# Substitutions in an antibody Fv against an ANR family transcriptional regulator

An aspartate lay at the centre of the helical site on the target, an ANR family transcriptional regulator, with a glutamate one turn to one side and a nonpolar stretch of isoleucine and alanine to the other. The binder was an antibody Fv. Every binding outcome was computed from a modelled structure, and nothing was measured.

Target sequence: MAFENHDSPLYFRVAREAAQIEREGDYRRAAKVWVKACRLSRNTKNQAWSENRSDFCIAQIAREKFKEGVSHALTT

Starting Fv: VH: EVQLVQSGAEVKKPGSSVKVSCKASGYTFEVYRQHWVRQAPGQGLEWIGEILKIIDLAKYNQKFKDRATLTVDKSTSTAYMELSSLRSEDTAVYYCARVQVLWFNDEGWVWGQGTLVTVSS VL: DIQMTQSPSSVSASVGDRVTITCKASQSPYSKYAWYQQKPGKSPKLLIYKNNDLRSGVPSRFSDSGSGTDFTLTISSLQPEDFATYFCQQDLYKMWTFGGGTKVEIK

The predicted pose of the binder on its target:
């Protein structure tokens, strides 16, 4: 939240919400809220940041699913 | 070895619709972005849209937003692109692509074989 | 929104030549751009994504460079298997646009 101060007030509220959800480990919800933040931003640096955070959250979900798939194959 | 296998070629009349399927192998299907791109004979690549099922997000090229519908059936690992109100200029090879990189594996960078859709009177 | 203007539209070259292909974006996609190779009758193949990140199995003779809005694909020593059409693509916000393509032909 300390990157660019020139953006919509709504962007900062939504980005802060996304960051909190991400810290809680709810990556599916965090990814959705980061997409919303990206749409609300009027600053291209903040738009890129928010897109990268959404991608990160999706990658975390994928890593968990990959671990589950490998574990399942080994046990069955 | 992730593969995207598309449905077979179709011949359609103007004014009708087509629904192309794209079946993926692998158990992480819902976390990949499914893009659709077309290529008219002898022409370049034209993006239609993308869908990311895990967050229920779909985006469309403005050119197609009124005629194209992207869906995913998670239970069969199959993505669909439906294009309505077909015209002769919609004759093209339609590709699905999975283009999200997971740095711990290469399964996110796959294109389907393409589906020829011919629209003729 | 981001238009990709690719040049040249074609180039005639011999094996061993250095080939350079340029794309100009109407606004910066930052690092969110890619280069593809396509041979007749085949699907596009990703060569490079995110500024010189070569895909597995892509020869090191392929490289990219660029900053801001100008991006260049270089083939340092053209091989027989490199005769194909090449496309640039921007990936910002996952809303793709492609350059018009460059056909690399045998001289």
């Amino acid at each position: 939240m300390a990157f660019e101060n020139h953006d919509s007030p709504l962007y900062f509220r939504v980005a802060r919400e996304a960051a909190q959800i991400e810290r809680e480990g709810d990556y599916r919800r965090a990814a959705k809220v980061w997409v919303k933040a990206c749409r609300l931003s009027r600053n291209t640096k903040n738009q890129a940041w928010s897109e990268n955070r959404s991608d990160f959250c999706i990658a975390q979900i994928a890593r968990e699913k990959f671990k589950e798939g490998v574990s399942h194959a080994l046990t069955t | 070895e992730v593969q995207l296998v598309q449905s077979g070629a179709e011949v359609k009349k103007p004014g009708s619709s087509v629904k192309v399927s794209c079946k993926a192998s692998g158990y992480t299907f819902e976390v990949y972005r499914q893009h659709w791109v077309r290529q008219a004979p002898g022409q370049g690549l034209e993006w239609i849209g993308e869908i990311l099922k895990i967050i229920d997000l779909a985006k469309y090229n403005q050119k197609f937003k009124d005629r194209a519908t992207l869906t995913v059936d998670k239970s069969t690992s199959t993505a669909y692109m439906e294009l309505s109100s077909l015209r002769s200029e919609d004759t093209a090879v339609y590709y699905c692509a999975r283009v999200q990189v997971l740095w711990f594996n290469d399964e996110g960078w796959v294109w389907g074989q393409g589906t020829l859709v011919t629209v003729s009177s | 929104d981001i238009q990709m203007t690719q040049s040249p539209s074609s180039v005639s070259a011999s094996v061993g030549d250095r080939v350079t292909i340029t794309c100009k974006a109407s606004q910066s996609p930052y690092s969110k751009y890619a280069w593809y190779q396509q041979k007749p009758g085949k699907s596009p193949k990703l060569l490079i994504y995110k500024n010189n990140d070569l895909r597995s199995g892509v020869p090191s003779r392929f490289s990219d460079s660029g900053s801001g809005t100008d991006f260049t694909l270089t083939i340092s020593s053209l091989q027989p298997e490199d005769f194909a059409t090449y496309f640039c693509q921007q990936d910002l916000y996952k809303m793709w646009t492609f350059g018009g393509g460059t056909k690399v032909e045998i001289k």

Numbering is sequential along each chain, and residues not marked heavy or light belong to the target. At the start, heavy R33, light K32 and light K94 formed salt bridges with the central aspartate, D55. The heavy chain also covered I58, A62, K65 and F66, while the light chain reached T44, Q47 and E51. Each design was made from and compared with the best so far, called the reference.

## 1. Heavy V31D, heavy L52M and light Y30S

The design combining heavy V31D, heavy L52M and light Y30S was predicted to bind worse than the starting Fv. Heavy V31 in CDR-H1 had rested against A62 and K65, and light Y30 in CDR-L1 had hydrogen-bonded to T44 and covered A48. Neither replacement held a steady contact, although heavy M52 in CDR-H2 still met I58. The pose also shifted. Lost packing was a plausible cause, but no single substitution could be blamed, and none was kept.

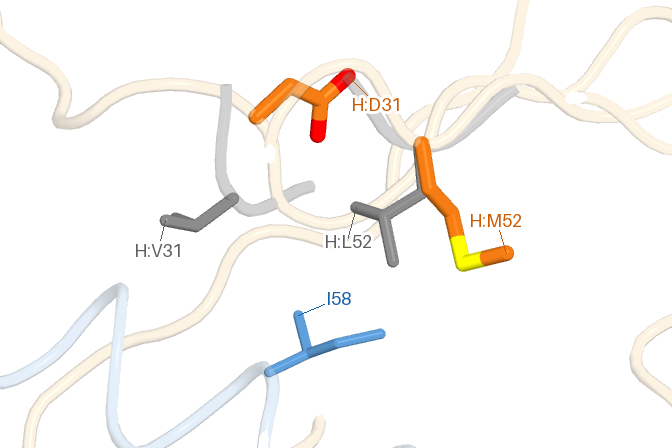
Heavy V31D and L52M near target I58, with the old binder superposed on the new pose, old side chains in gray, new ones in orange and the target residue in blue. Only one of the repeated predictions is pictured each time, with dashes for its possible hydrogen bonds; the description keeps to bonds found in a majority of the models.

## 2. Heavy Y27W, V31Y and I55D

With heavy Y27W, V31Y and I55D, the Fv was predicted to bind far worse. In the reference, heavy Y27 touched F66, heavy V31 touched A62 and K65, and heavy I55 in CDR-H2 lay against target K32. The variant could not be placed reliably on the target, so its contacts offered no explanation. Crowding by the larger rings and loss of a nonpolar contact were both possible. The starting Fv remained the reference.

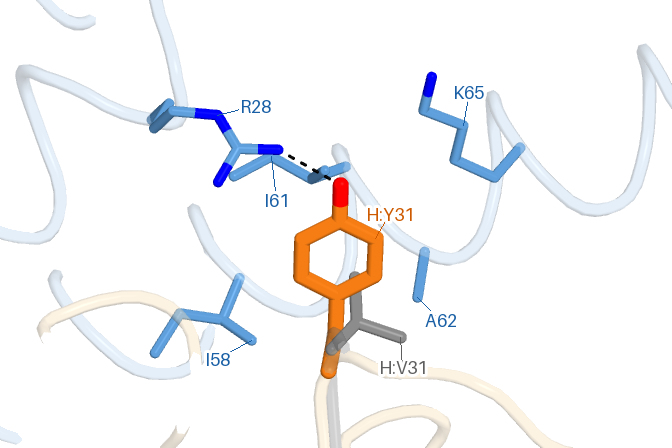
Heavy V31Y with target R28, I58, I61, A62 and K65.

## 3. Heavy V101P

The heavy V101P design was predicted to bind better and became the reference. The valine, in CDR-H3, had made no lasting contact, whereas the proline sat against I58, A59 and A62. Heavy W103 gained packing with A59, light K32 with E51 and light L92 with A48, while heavy T28 left K65 and heavy L102 left A62. Proline has a compact nonpolar ring and restricts the backbone, so it may have both fitted this hydrophobic patch and held the loop in a useful shape.

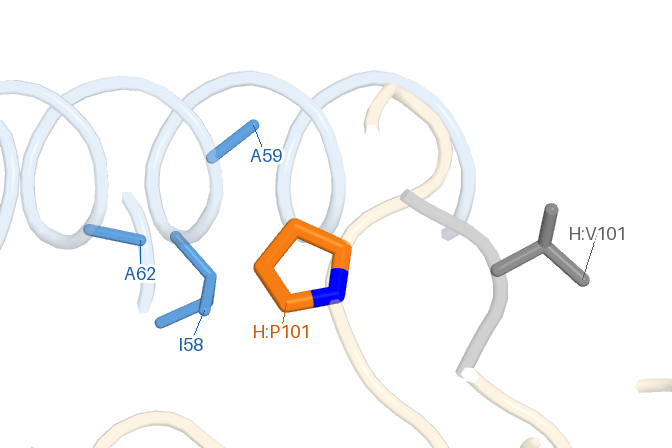
Heavy V101P beside target I58, A59 and A62, with the old binder superposed on the new pose.

## 4. Heavy F104A

Heavy F104A gave a design that was predicted to bind worse, and the phenylalanine was retained. Its ring had extended from CDR-H3 to F66, whereas alanine made no steady contact. Heavy P101 also lost its contact with A59. Aromatic packing at this edge of the site therefore seemed to matter in this reference, either directly or by supporting the loop.

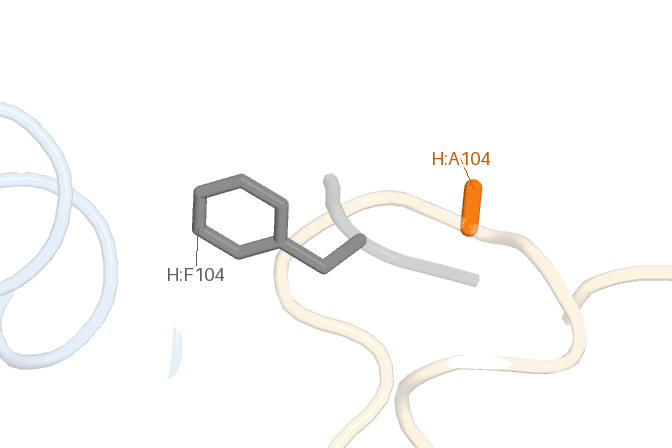
Heavy F104A, with the old binder superposed on the new pose and no target residue near enough to draw.

## 5. Light Y93I

After light Y93I in CDR-L3, the Fv was predicted to bind better, and the substitution was carried forward. The tyrosine had hydrogen-bonded to Q47 and the backbone of C38. Isoleucine gave up those bonds but kept the packing against both residues and the backbone hydrogen bond to E51. Heavy T28 also regained K65. The hydroxyl thus appeared dispensable, perhaps because its bonds barely repaid the cost of leaving water, but the contacts did not fully explain the gain.

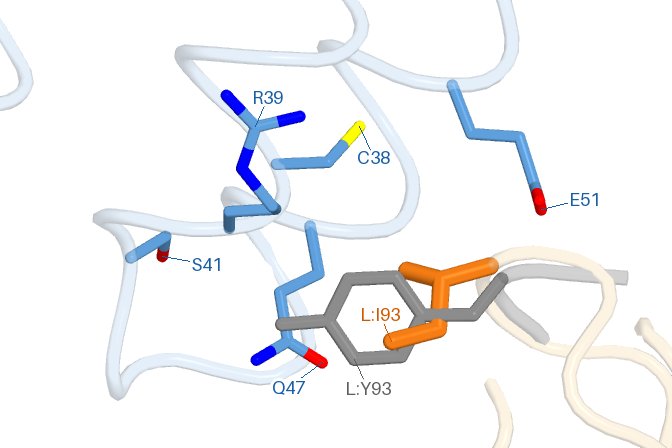
Light Y93I with target C38, R39, S41, Q47 and E51.

## 6. Heavy D106M

Heavy D106M left predicted binding about the same and was not adopted. Neither aspartate nor methionine at this CDR-H3 position engaged the target steadily, which probably explained why removing the charge mattered little. Heavy Y27 parted from F66 and heavy T28 from K65 at no evident cost.

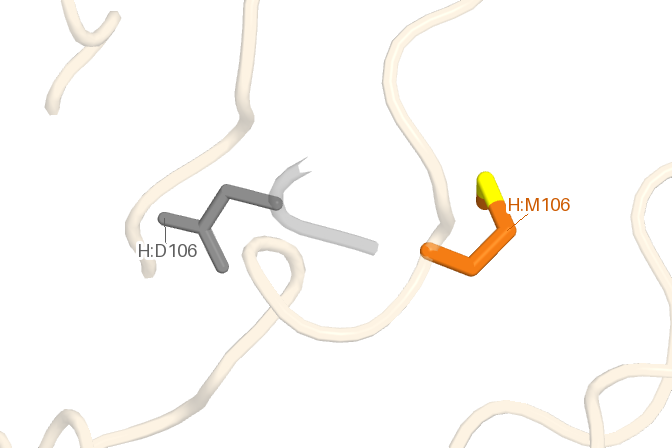
Heavy D106M, with the old binder overlaid on the new pose and no target residue within drawing range.

## 7. Heavy R33Y

The heavy R33Y design was predicted to bind about as well as the reference. In CDR-H1, the arginine's salt bridge to D55 gave way to a tyrosine hydrogen bond, with added packing against I58. Heavy P101 gained contact with D55 and light K94 formed a salt bridge to E51, but heavy Y27, I55 and W103 each lost some packing. A positive charge was apparently not required here, possibly because light-chain lysines also served the acidic patch. The reference kept its arginine.

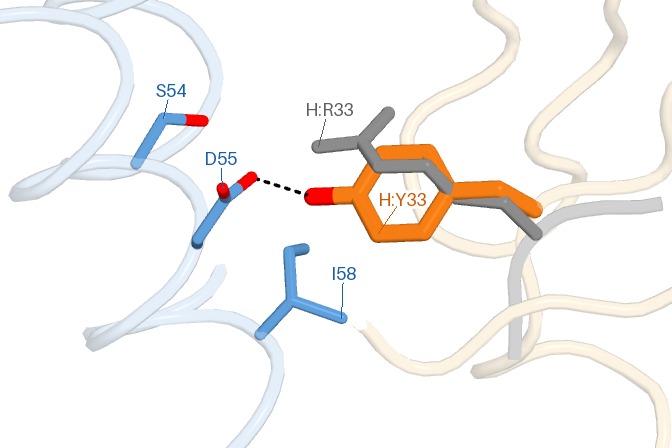
Heavy R33Y with target S54, D55 and I58.

## 8. Heavy I54Q, heavy W103Q and light Q27Y

Together, heavy I54Q, heavy W103Q and light Q27Y made little difference to predicted binding and were set aside. In CDR-H2, heavy Q54 preserved the backbone hydrogen bond to R28 and the contact with I61 but lost K65. Heavy Q103 lost the tryptophan's hold on A59 and R63. In CDR-L1, light Y27 kept T44 and additionally reached E4. These changes may have cancelled, or each may have been minor.

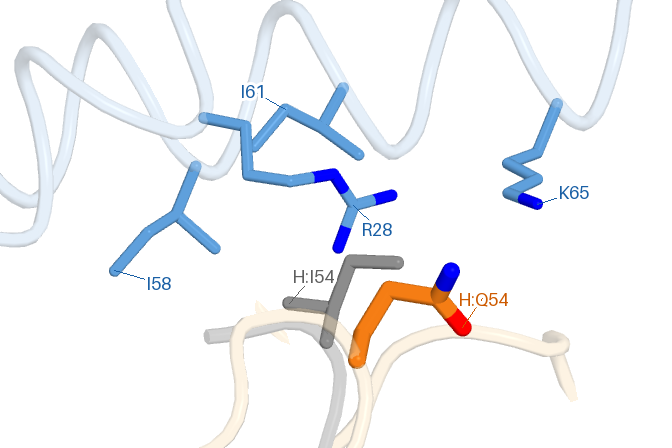
Heavy I54Q with target R28, I58, I61 and K65.

## 9. Heavy L52K

Heavy L52K produced an Fv predicted to bind far worse, so the leucine stayed. It had simply rested on I58. The lysine kept that contact, reached V35, hydrogen-bonded to S54 and formed salt bridges with E51 and D55. However, the pose shifted, and heavy Y27, T28 and E30 lost their packing at K65 and F66. The acidic patch may have drawn the Fv out of position, or the new charge may have been costly to bury. A residue with more interactions did not make a better modelled interface.

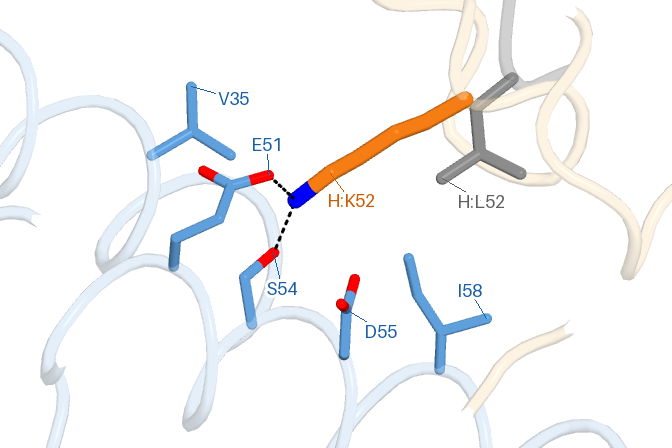
Heavy L52K with target V35, E51, S54, D55 and I58.

## 10. Heavy Y27F, light S28N and light I93Y

Predicted binding was essentially unchanged by heavy Y27F, light S28N and light I93Y, and none was kept. Heavy F27 still met F66, and light N28 preserved the backbone hydrogen bond to T44. The restored light Y93 lay against C38 and R39 instead of C38 and Q47, and kept its backbone bond to E51. Reversing design 5 thus carried no clear penalty here. The other substitutions may have compensated, or the advantage of isoleucine may have depended on its surroundings.

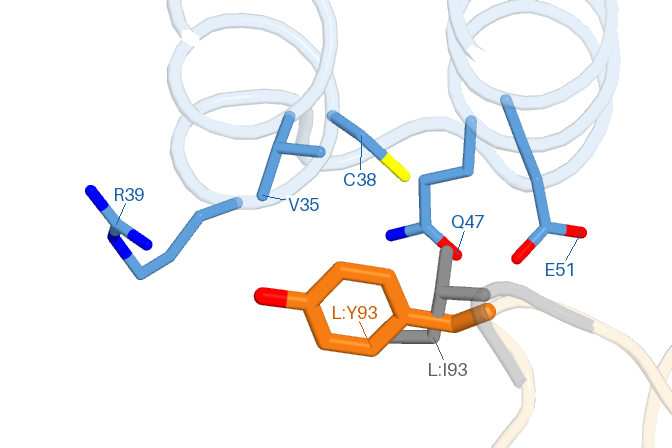
Light I93Y with target V35, C38, R39, Q47 and E51.

## 11. Heavy R33K, heavy L102I and light I93V

The combination of heavy R33K, heavy L102I and light I93V was predicted to bind worse and was discarded. Heavy K33 paired with E51 as well as D55, and light V93 retained the isoleucine's contacts while adding packing against E51. Heavy I102, however, only grazed D55 and A59, where leucine had packed against D55. The bond from light S28 to T44 also disappeared, as did the contact of light K32 with A48. Chemically conservative changes may have loosened the fit, although their separate effects were not resolved.

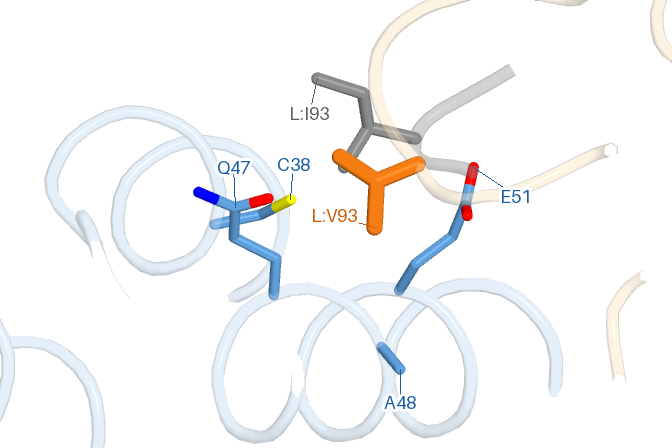
Light I93V with target C38, Q47, A48 and E51.

## 12. Heavy Y27G

With heavy Y27G, the Fv was predicted to bind much as before, and the reference stood. Removing the ring abolished its contact with F66, while heavy T28 lost K65 and light I93 lost C38. The tolerance of so large a truncation suggested that this CDR-H1 side chain contributed little.

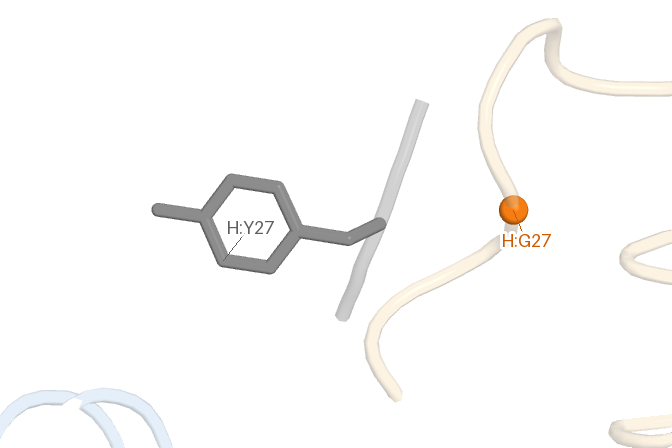
Heavy Y27G, with the old binder superposed on the new pose and no target residue close enough to show.

## 13. Heavy L52Y

The heavy L52Y design was predicted to bind worse and was not retained. Tyrosine met I58 as leucine had, and heavy V31 and I54 came into contact with it too. Yet heavy L57 lost V35, and light Q27 and S28 let go of T44. The larger ring may have disturbed the seating of the Fv. Together with design 9, this suggested a preference for a medium-sized aliphatic side chain.

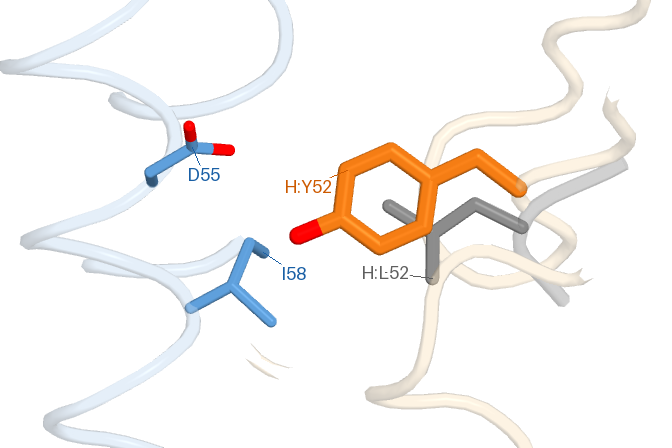
Heavy L52Y with target D55 and I58.

## 14. Heavy R33Y, I54V and A58T

An Fv carrying heavy R33Y, I54V and A58T was predicted to bind better and became the reference. Heavy Y33 replaced the salt bridge to D55 with a hydrogen bond and packing. Heavy V54 kept the backbone bond to R28 and the contact with I61 but no longer reached K65, and heavy position 58 had no steady contact before or after. Heavy P101 gained packing with D55 and I58, and heavy L102 with F56, while heavy I55, heavy W103 and light K94 lost some.

Closer seating of CDR-H3 may have accounted for the gain. Because heavy R33Y alone had been neutral, one or both CDR-H2 substitutions probably contributed, with or without help from the tyrosine.

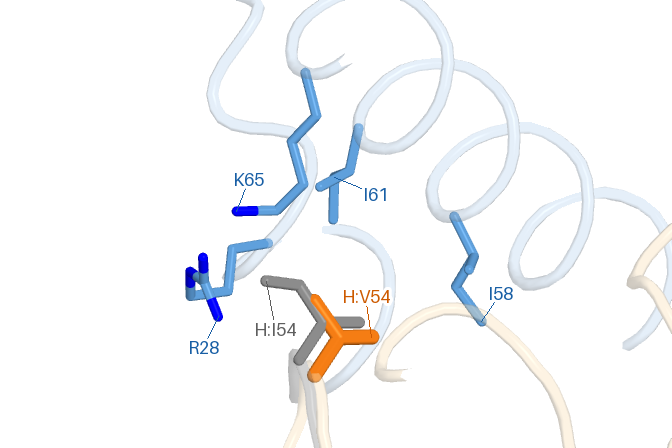
Heavy I54V with target R28, I58, I61 and K65.

## 15. Heavy F104P

Heavy F104P had no appreciable effect on predicted binding and was not adopted. In this reference the phenylalanine no longer touched the target steadily, nor did the proline, although heavy L102 gained a backbone hydrogen bond to D55. The contrast with design 4 suggested that the ring mattered only while it reached F66, though proline and alanine may also have shaped the loop differently.

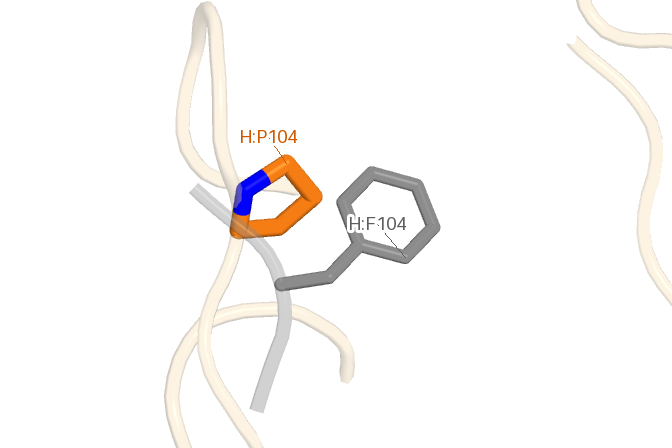
Heavy F104P, with no target residue near enough to draw.

## The best design and what the predictions favored

Design 14 was the best overall and was predicted to bind far better than the starting Fv, with a confidently modelled interface. It carried heavy R33Y, I54V, A58T and V101P, together with light Y93I.

Final Fv: VH: EVQLVQSGAEVKKPGSSVKVSCKASGYTFEVYYQHWVRQAPGQGLEWIGEILKVIDLTKYNQKFKDRATLTVDKSTSTAYMELSSLRSEDTAVYYCARVQPLWFNDEGWVWGQGTLVTVSS VL: DIQMTQSPSSVSASVGDRVTITCKASQSPYSKYAWYQQKPGKSPKLLIYKNNDLRSGVPSRFSDSGSGTDFTLTISSLQPEDFATYFCQQDLIKMWTFGGGTKVEIK

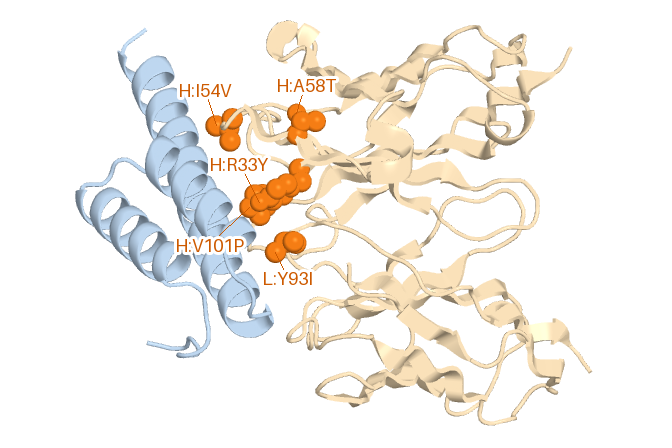
The whole final complex, with the target in pale blue, the binder in pale orange and side chains that differ from the start as orange spheres.

The predictions favored compact nonpolar side chains around I58, namely proline at heavy 101 and leucine at heavy 52, with heavy L102 and heavy V31 covering the neighbouring helix surface. The acidic pair E51 and D55 was met by light K32 and K94, which were never varied, and by a hydrogen-bond donor at heavy 33, either arginine or tyrosine. Isoleucine at light 93 was favored over tyrosine against C38 and Q47 when tested alone. Backbone bonds from heavy 54 to R28 and from light 28 to T44 survived changes of side chain, and heavy 27 and 106 were tolerant.

The predictions disfavored lysine or a bulky ring at heavy 52, and truncation of heavy F104 while it reached F66. Less certainly, because they came in combinations, they disfavored aspartate or tyrosine at heavy 31, aspartate at heavy 55 and serine at light 30. Extra salt bridges to the acidic centre brought no predicted gain in designs that also lost packing elsewhere.